Designing a nanobody against degu ribonuclease K6

A proline sits in a surface loop of ribonuclease K6 from the degu, Octodon degus, where its ring offers a small nonpolar surface next to a lysine and not far from an aspartate. This protein is the target, and the binder is a nanobody (VHH).

Target sequence: MSKQFANKHIMTESKSCNTTRVPINQAMRKCKESNTFLHVSLKDVYKVCDSKPISCKNGAQLCHKSENLVGMTACNIKIKDETLEKCTYNEMKVNDYYTVACILPGSSTKLTPSHLD

Starting nanobody: QVQLQESGGGLVQAGGSLRLSCAASGRTFSRLAMGWFRQAPGKEREFVAAVLPGEGFTYYADSVKGRFTISRDNAKNTVFLQMNSLKPEDTAVYYCAGVESETLSKLLRGAAYWGKGTQVTVSS

Predicted complex (target, then binder):
């Protein structure tokens, strides 16, 4: 579960939208319109899950906001292609707070990141 | 110092309902994260449900979601666990627990106050 969050939303600063999006697009069998990648470790996101909860945008009471600004890359589709690896993306690099939804999977006592809000 | 005392346990048929109460002594109840844990013989204690202070966000273990409801009454210094659609697998000693924190994680891994427990037995 947390591996899926990391694959979808965590990348190193040296990678690009066009490279990092290939596995996501292949899993979806289409080029995803937009996605945000955080320049943090998964351990950092688990720490955010241990903070005081806030409401998500949809009103669910399971969201948590980062304590500090973090680097992130917003990827937005630029050119779609039938060959998924050939889709290209505009990059916008920003420093901002992020909000993550956290859940307790199964019988766990450890809140686990599920998606960016 | 906070002392917790559970009540409302007992024997109930499968499919039945039971309501547990946890009375807290002390002046800080409204600042406590409160929860219920349970332990069946030969098993480790497991989380059941929690209610945080302030806005009162609630959390449930997957095994009880939709069947159990946690609530609190700060005026009476009491936490409740309404248990519906009970199953033999719910048979356990139920413990009330608390900690002065606004986070679920602190309750789950660092609860400071514990009741003595109340037995719930669900017959098939």
């Amino acid at each position: 579960m947390s591996k899926q969050f990391a694959n979808k939303h965590i990348m190193t600063e040296s990678k690009s939208c066009n490279t990092t999006r290939v596995p996501i697009n292949q899993a979806m069998r289409k080029c995803k319109e937009s996605n945000t990648f955080l320049h943090v470790s998964l351990k950092d996101v688990y720490k955010v899950c241990d903070s005081k909860p806030i409401s998500c945008k949809n009103g669910a009471q399971l969201c948590h906001k980062s304590e500090n600004l973090v680097g992130m890359t917003a990827c937005n589709i630029k050119i779609k292609d039938e060959t998924l690896e050939k889709c290209t993306y505009n990059e916008m690099k920003v420093n901002d707070y992020y909000t993550v939804a956290c859940i307790l999977p199964g019988s766990s006592t450890k809140l686990t990141p599920s998606h960016l809000d | 110092q906070v002392q917790l005392q559970e009540s409302g346990g007992g024997l109930v048929q499968a499919g039945g309902s039971l309501r547990l109460s946890c009375a807290a002594s002390g002046r800080t109840f409204s600042r406590l994260a409160m929860g219920w844990f349970r332990q069946a013989p030969g098993k480790e204690r497991e989380f059941v449900a929690a209610v945080l202070p302030g806005e009162g966000f609630t959390y449930y273990a997957d095994s009880v979601k939709g069947r159990f409801t946690i609530s609190r009454d700060n005026a009476k210094n009491t936490v409740f666990l309404q248990m519906n659609s009970l199953k033999p697998e719910d048979t356990a000693v139920y413990y009330c627990a608390g900690v002065e924190s606004e986070t679920l994680s602190k309750l789950l891994r660092g609860a400071a106050y514990w009741g003595k427990g109340t037995q719930v037995t669900v017959s098939s």

Residues are numbered sequentially along each chain, without an antibody numbering scheme. At the start, binder L52 and F57 in CDR2 rest on that proline, target P53. In CDR3, binder E102 pairs with target K52, and binder S105 and R109 meet target D50. Binder L104 and L108, along with framework F47, lie against the target's own L104.

Every structure here, and every gain, loss or unchanged outcome, is a computational estimate rather than a measurement. Each design is made from, and compared with, the best one so far, called the reference.

1. What happens with F to V at position 57, in CDR2? Result: the design is a poorer predicted binder. The phenylalanine ring spans target P53, I54 and Q61, whereas valine reaches only Q61. Binder L108 also loses touch with target L104. Valine is still nonpolar, but it seems too short to cover this stretch of loop, and F57 stays.

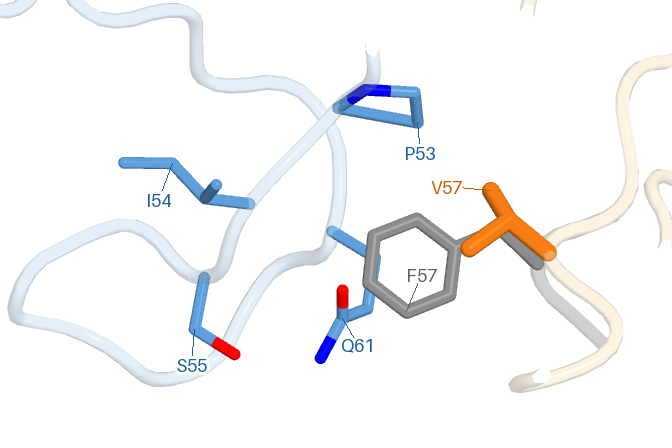
F to V at position 57 beside target P53, I54, S55 and Q61, with the old side chain gray, the new one orange and target residues blue. Only one of the repeated predictions is pictured each time, with dashes for its possible hydrogen bonds; the discussion ignores those that don't recur across predictions.

2. How does S to T at position 105, in CDR3, fare? Result: the substitution is predicted to boost binding. Serine and threonine both lie against target D50, a helix residue, and hydrogen-bond to it, so these contacts do not explain the gain. Threonine's extra methyl group may help hold the hydroxyl in place. This design becomes the reference.

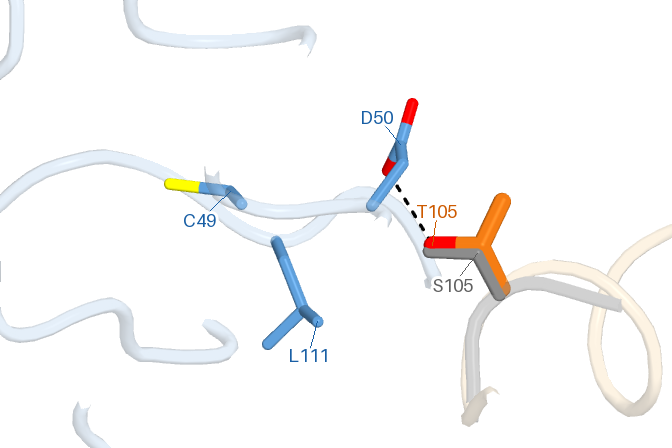
S to T at position 105, with target C49, D50 and L111.

3. What does L to I at position 108, in CDR3, do? Result: it is computed to be unfavorable. Both isomers touch target L104 and T109, and no lost contact accounts for the difference. Isoleucine branches closer to the backbone, which may give it a less comfortable fit against the same neighbors. The reference keeps L108.

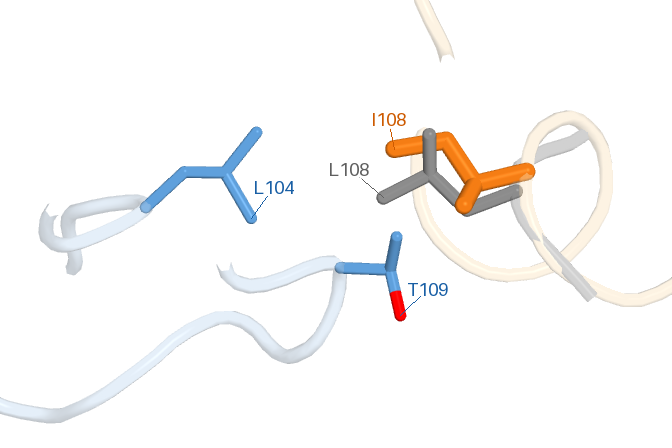
L to I at position 108, next to target L104 and T109.

4. What follows from F to N at position 57? Result: this is a far poorer predicted binder. The design has no reliable placement on the target, so no new contacts can be described. A small polar amide is probably a poor replacement for the broad ring that covers target P53, I54 and Q61. Together with valine, it suggests that both size and nonpolar character matter here. F57 is retained.

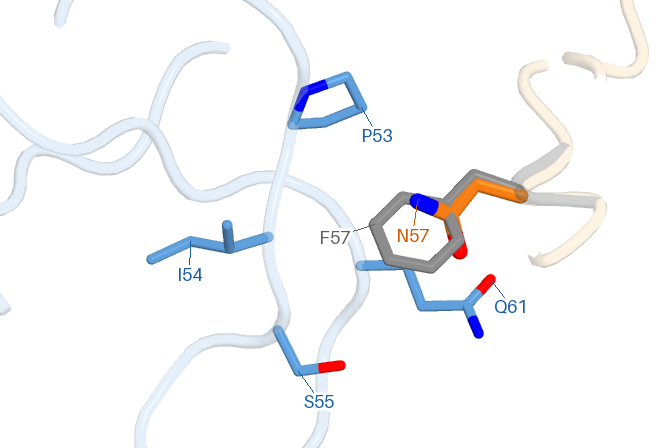
F to N at position 57, laid onto the earlier design's pose, with target P53, I54, S55 and Q61.

5. How does the binder respond to G to N at position 110, in CDR3? Result: the substitution is predicted to be harmless, with no clear benefit. Neither residue makes lasting contact with the target, and the loop apparently has room for a side chain here. The reference keeps its glycine.

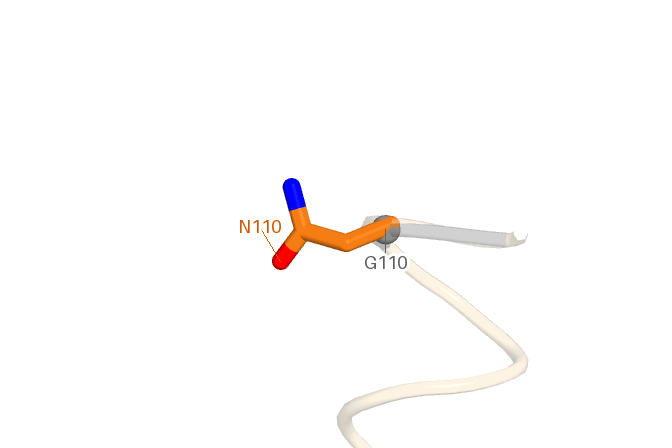
G to N at position 110, with no target residue close enough to be drawn.

6. What is the effect of R to Y at position 109, in CDR3? Result: it is predicted to diminish binding sharply. In the current reference, arginine only grazes target T109 and K110, yet with tyrosine the complex cannot be modelled with confidence. Such light contacts do not explain so large a loss. Arginine's flexibility may matter, or its positive charge near target D50, with which it forms a salt bridge in the starting design. R109 stays.

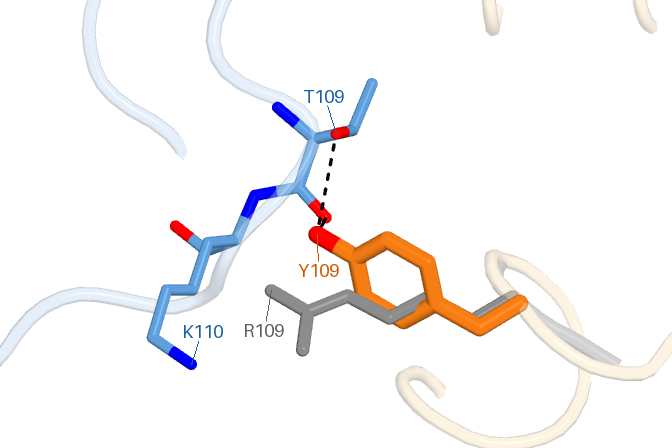
R to Y at position 109, near target T109 and K110.

7. What about T to N at position 103, also in CDR3? Result: the design is far inferior by the score. Threonine sits against target D50 and S51, while the asparagine variant finds no dependable binding position. Both side chains are polar, so threonine's compact, branched shape may be what suits this spot. It remains in the reference.

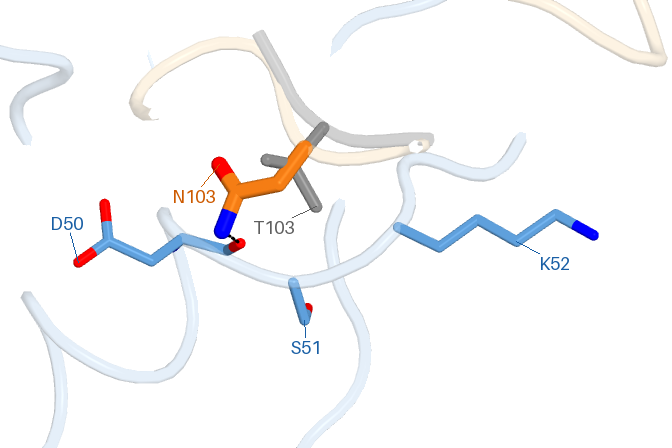
T to N at position 103, alongside target D50, S51 and K52.

8. What comes of T to K at position 105, opposite target D50? Result: the substitution is predicted to be harmful. Lysine still touches the aspartate and replaces the hydroxyl's hydrogen bond with a salt bridge. However, binder T103 loses target S51, and binder L108 loses target L104. Making room for the long side chain probably shifts CDR3, showing how an attractive charge pair can cost contacts elsewhere. T105 is kept.

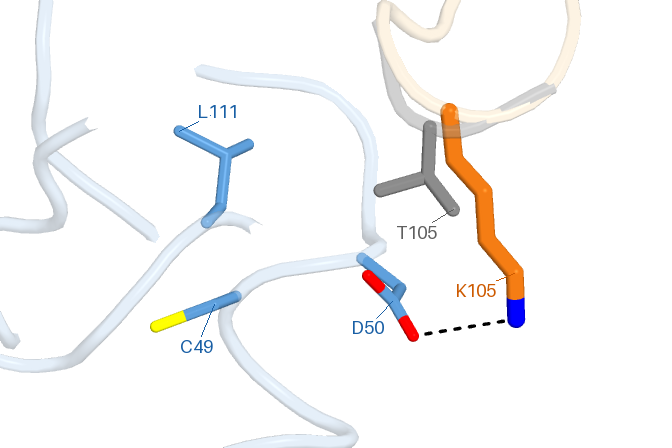
T to K at position 105, with target C49, D50 and L111.

9. How does Y to L at position 59, in CDR2, turn out? Result: the design is a better predicted binder. Tyrosine only brushes target P53 and Q61, whereas leucine settles against target L62 and L104, a good chemical match for an aliphatic side chain. Binder T58 gains a backbone hydrogen bond to target Q61, and binder R109 gains a hydrogen bond to target T109. Binder L104, meanwhile, trades target L104 for target L62. The benefit may come from this wider resettling as well as from leucine's own contacts. L59 joins T105 in the reference.

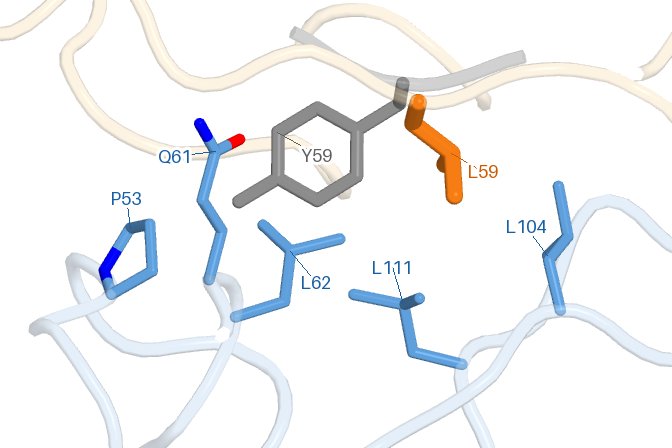
Y to L at position 59, among target P53, Q61, L62, L104 and L111.

10. What happens with L to V at position 108? Result: the design is inferior by the score. Valine keeps leucine's contacts with target L104 and T109, so again the list of partners offers no explanation. Like isoleucine, it branches next to the backbone, and it is also shorter, so it may fill the space less well. L108 stays.

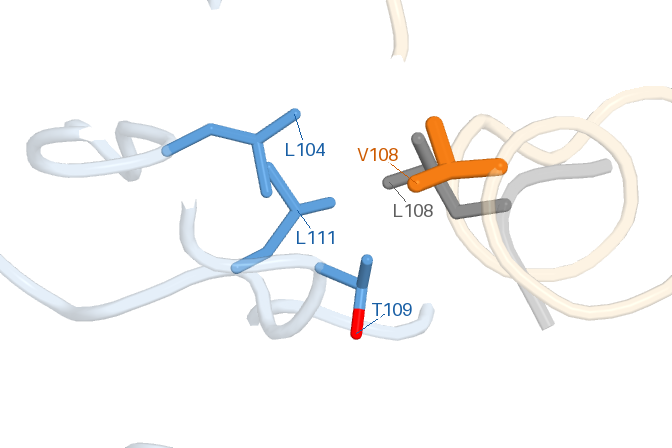
L to V at position 108, beside target L104, T109 and L111.

11. What does E to Y at position 102, in CDR3, bring? Result: it is computed to be strongly unfavorable. Glutamate lies along target K52 and forms a salt bridge with it, while the tyrosine design yields no trustworthy model of the complex. An aromatic ring can rest against a lysine but cannot supply the opposite charge, which is the likely loss here. E102 is retained.

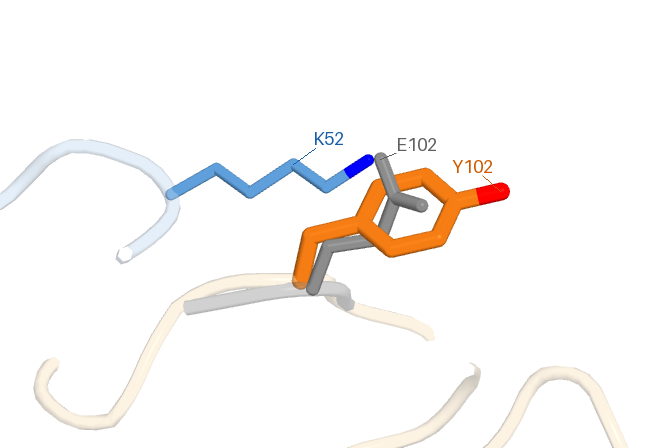
E to Y at position 102, laid onto the earlier design's pose, with target K52.

12. How does L to F at position 104 of the binder, in CDR3, fare? Result: the substitution is predicted to be helpful. Leucine touches target L62 and L111, but phenylalanine lies against target P53 instead. Binder F57 adds contact with target S55 and binder T58 gains a further hydrogen bond to target Q61, although binder L59 loses target L62. Aromatic rings often pair well with proline, and a closer fit around this loop plausibly outweighs the lost leucine contacts. F104 is carried forward.

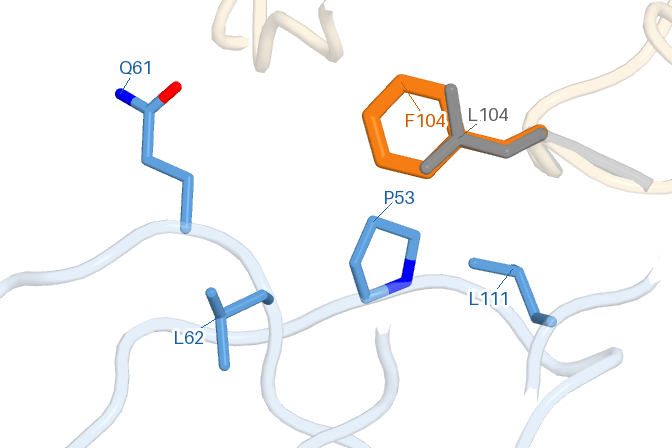
L to F at binder position 104, with target P53, Q61, L62 and L111.

13. What follows from F to S at that same position 104? Result: the design is a much poorer predicted binder. The ring that meets target P53 is gone, and the nanobody's position on the target becomes uncertain. Leucine supports a complex and phenylalanine improves it, so the position appears to need nonpolar bulk that a small hydroxyl side chain cannot give. The reference keeps F104.

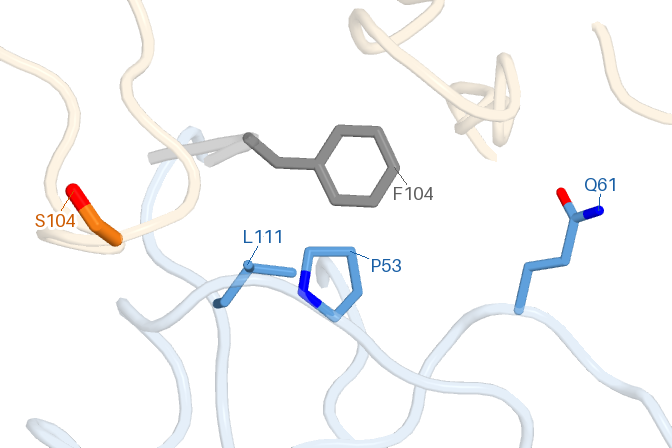
F to S at binder position 104, laid onto the earlier design's pose, with target P53, Q61 and L111.

14. What is the effect of L to F at position 108? Result: it is predicted to be very harmful. The ring still touches target L104 and T109, but neighboring binder R109 no longer rests on target T109 or hydrogen-bonds to it. The larger side chain may crowd the arginine away. With isoleucine and valine also falling short, this position seems sensitive to both size and shape, and leucine remains.

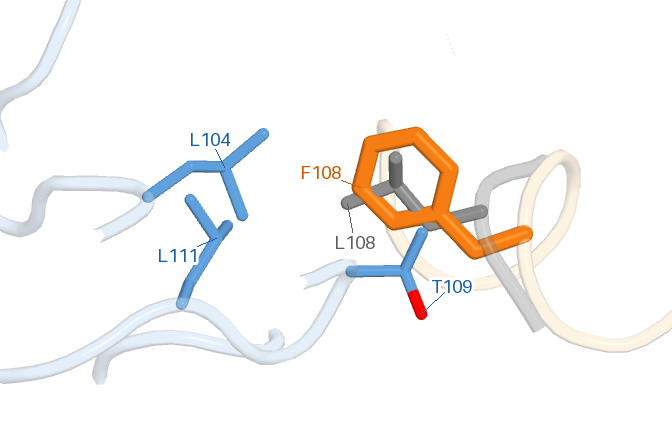
L to F at position 108, next to target L104, T109 and L111.

15. What about L to I at position 52, in CDR2? Result: the substitution is computed to be neutral. Either isomer rests on target P53. The same exchange is unfavorable at position 108, so tolerance for a conservative substitution evidently depends on its surroundings. The reference keeps L52.

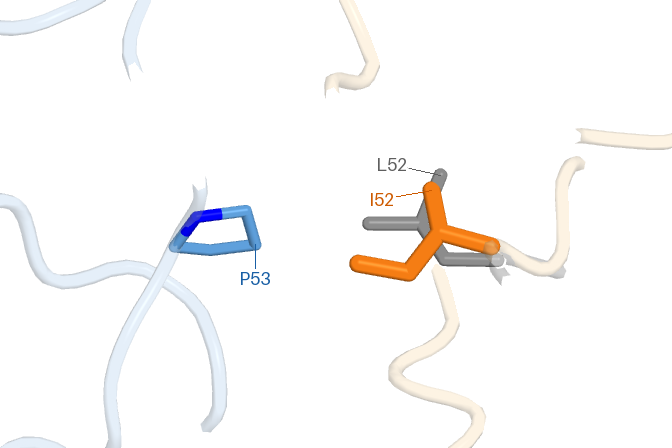
L to I at position 52, beside target P53.

16. What comes of T to S at position 105, which restores the starting residue? Result: the design is about equal by the score. Serine keeps the contact and hydrogen bond with target D50. Binder R109 regains its salt bridge to D50 and exchanges its hydrogen bond with target T109 for one to that residue's backbone. Threonine's earlier advantage may therefore depend on the rest of the interface, which now includes binder L59 and F104. T105 stays.

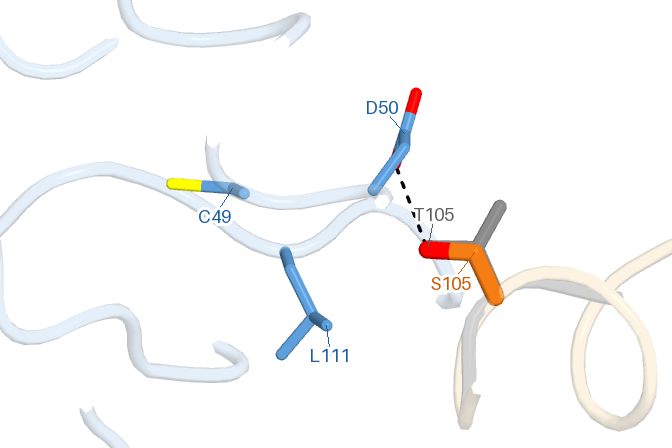
T to S at position 105, with target C49, D50 and L111.

The best design overall is design 12, which carries Y to L at position 59, L to F at position 104 and S to T at position 105. It is a far better predicted binder than the starting nanobody, and its interface is modelled with confidence.

Final nanobody: QVQLQESGGGLVQAGGSLRLSCAASGRTFSRLAMGWFRQAPGKEREFVAAVLPGEGFTLYADSVKGRFTISRDNAKNTVFLQMNSLKPEDTAVYYCAGVESETFTKLLRGAAYWGKGTQVTVSS

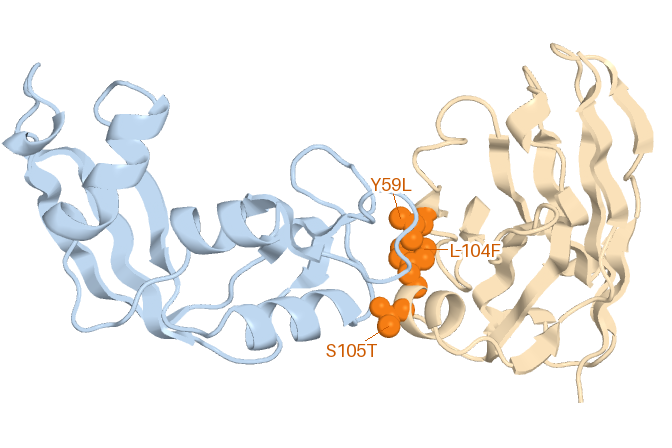
The whole final complex, with the target pale blue, the binder pale orange and the side chains that differ from the start as orange spheres.

Against this target, the predictions favor nonpolar cover for the loop around target P53: phenylalanines at binder positions 57 and 104, with leucine or isoleucine at 52. Around target L104, they favor leucines at binder positions 59 and 108. Binder F47 also touches that leucine and binder T58 hydrogen-bonds to target Q61, although neither is tested by substitution.

For the polar part of the site, they favor glutamate at binder position 102 opposite target K52, threonine at 103 beside target S51, threonine or serine at 105 for target D50, and arginine at 109 near target T109. Binder position 110 accepts glycine or asparagine. The choices to avoid, by these predictions, are small or polar residues at binder positions 57 and 104, tyrosine at 102 or 109, asparagine at 103, lysine at 105 despite its complementary charge, and a beta-branched or aromatic side chain at 108.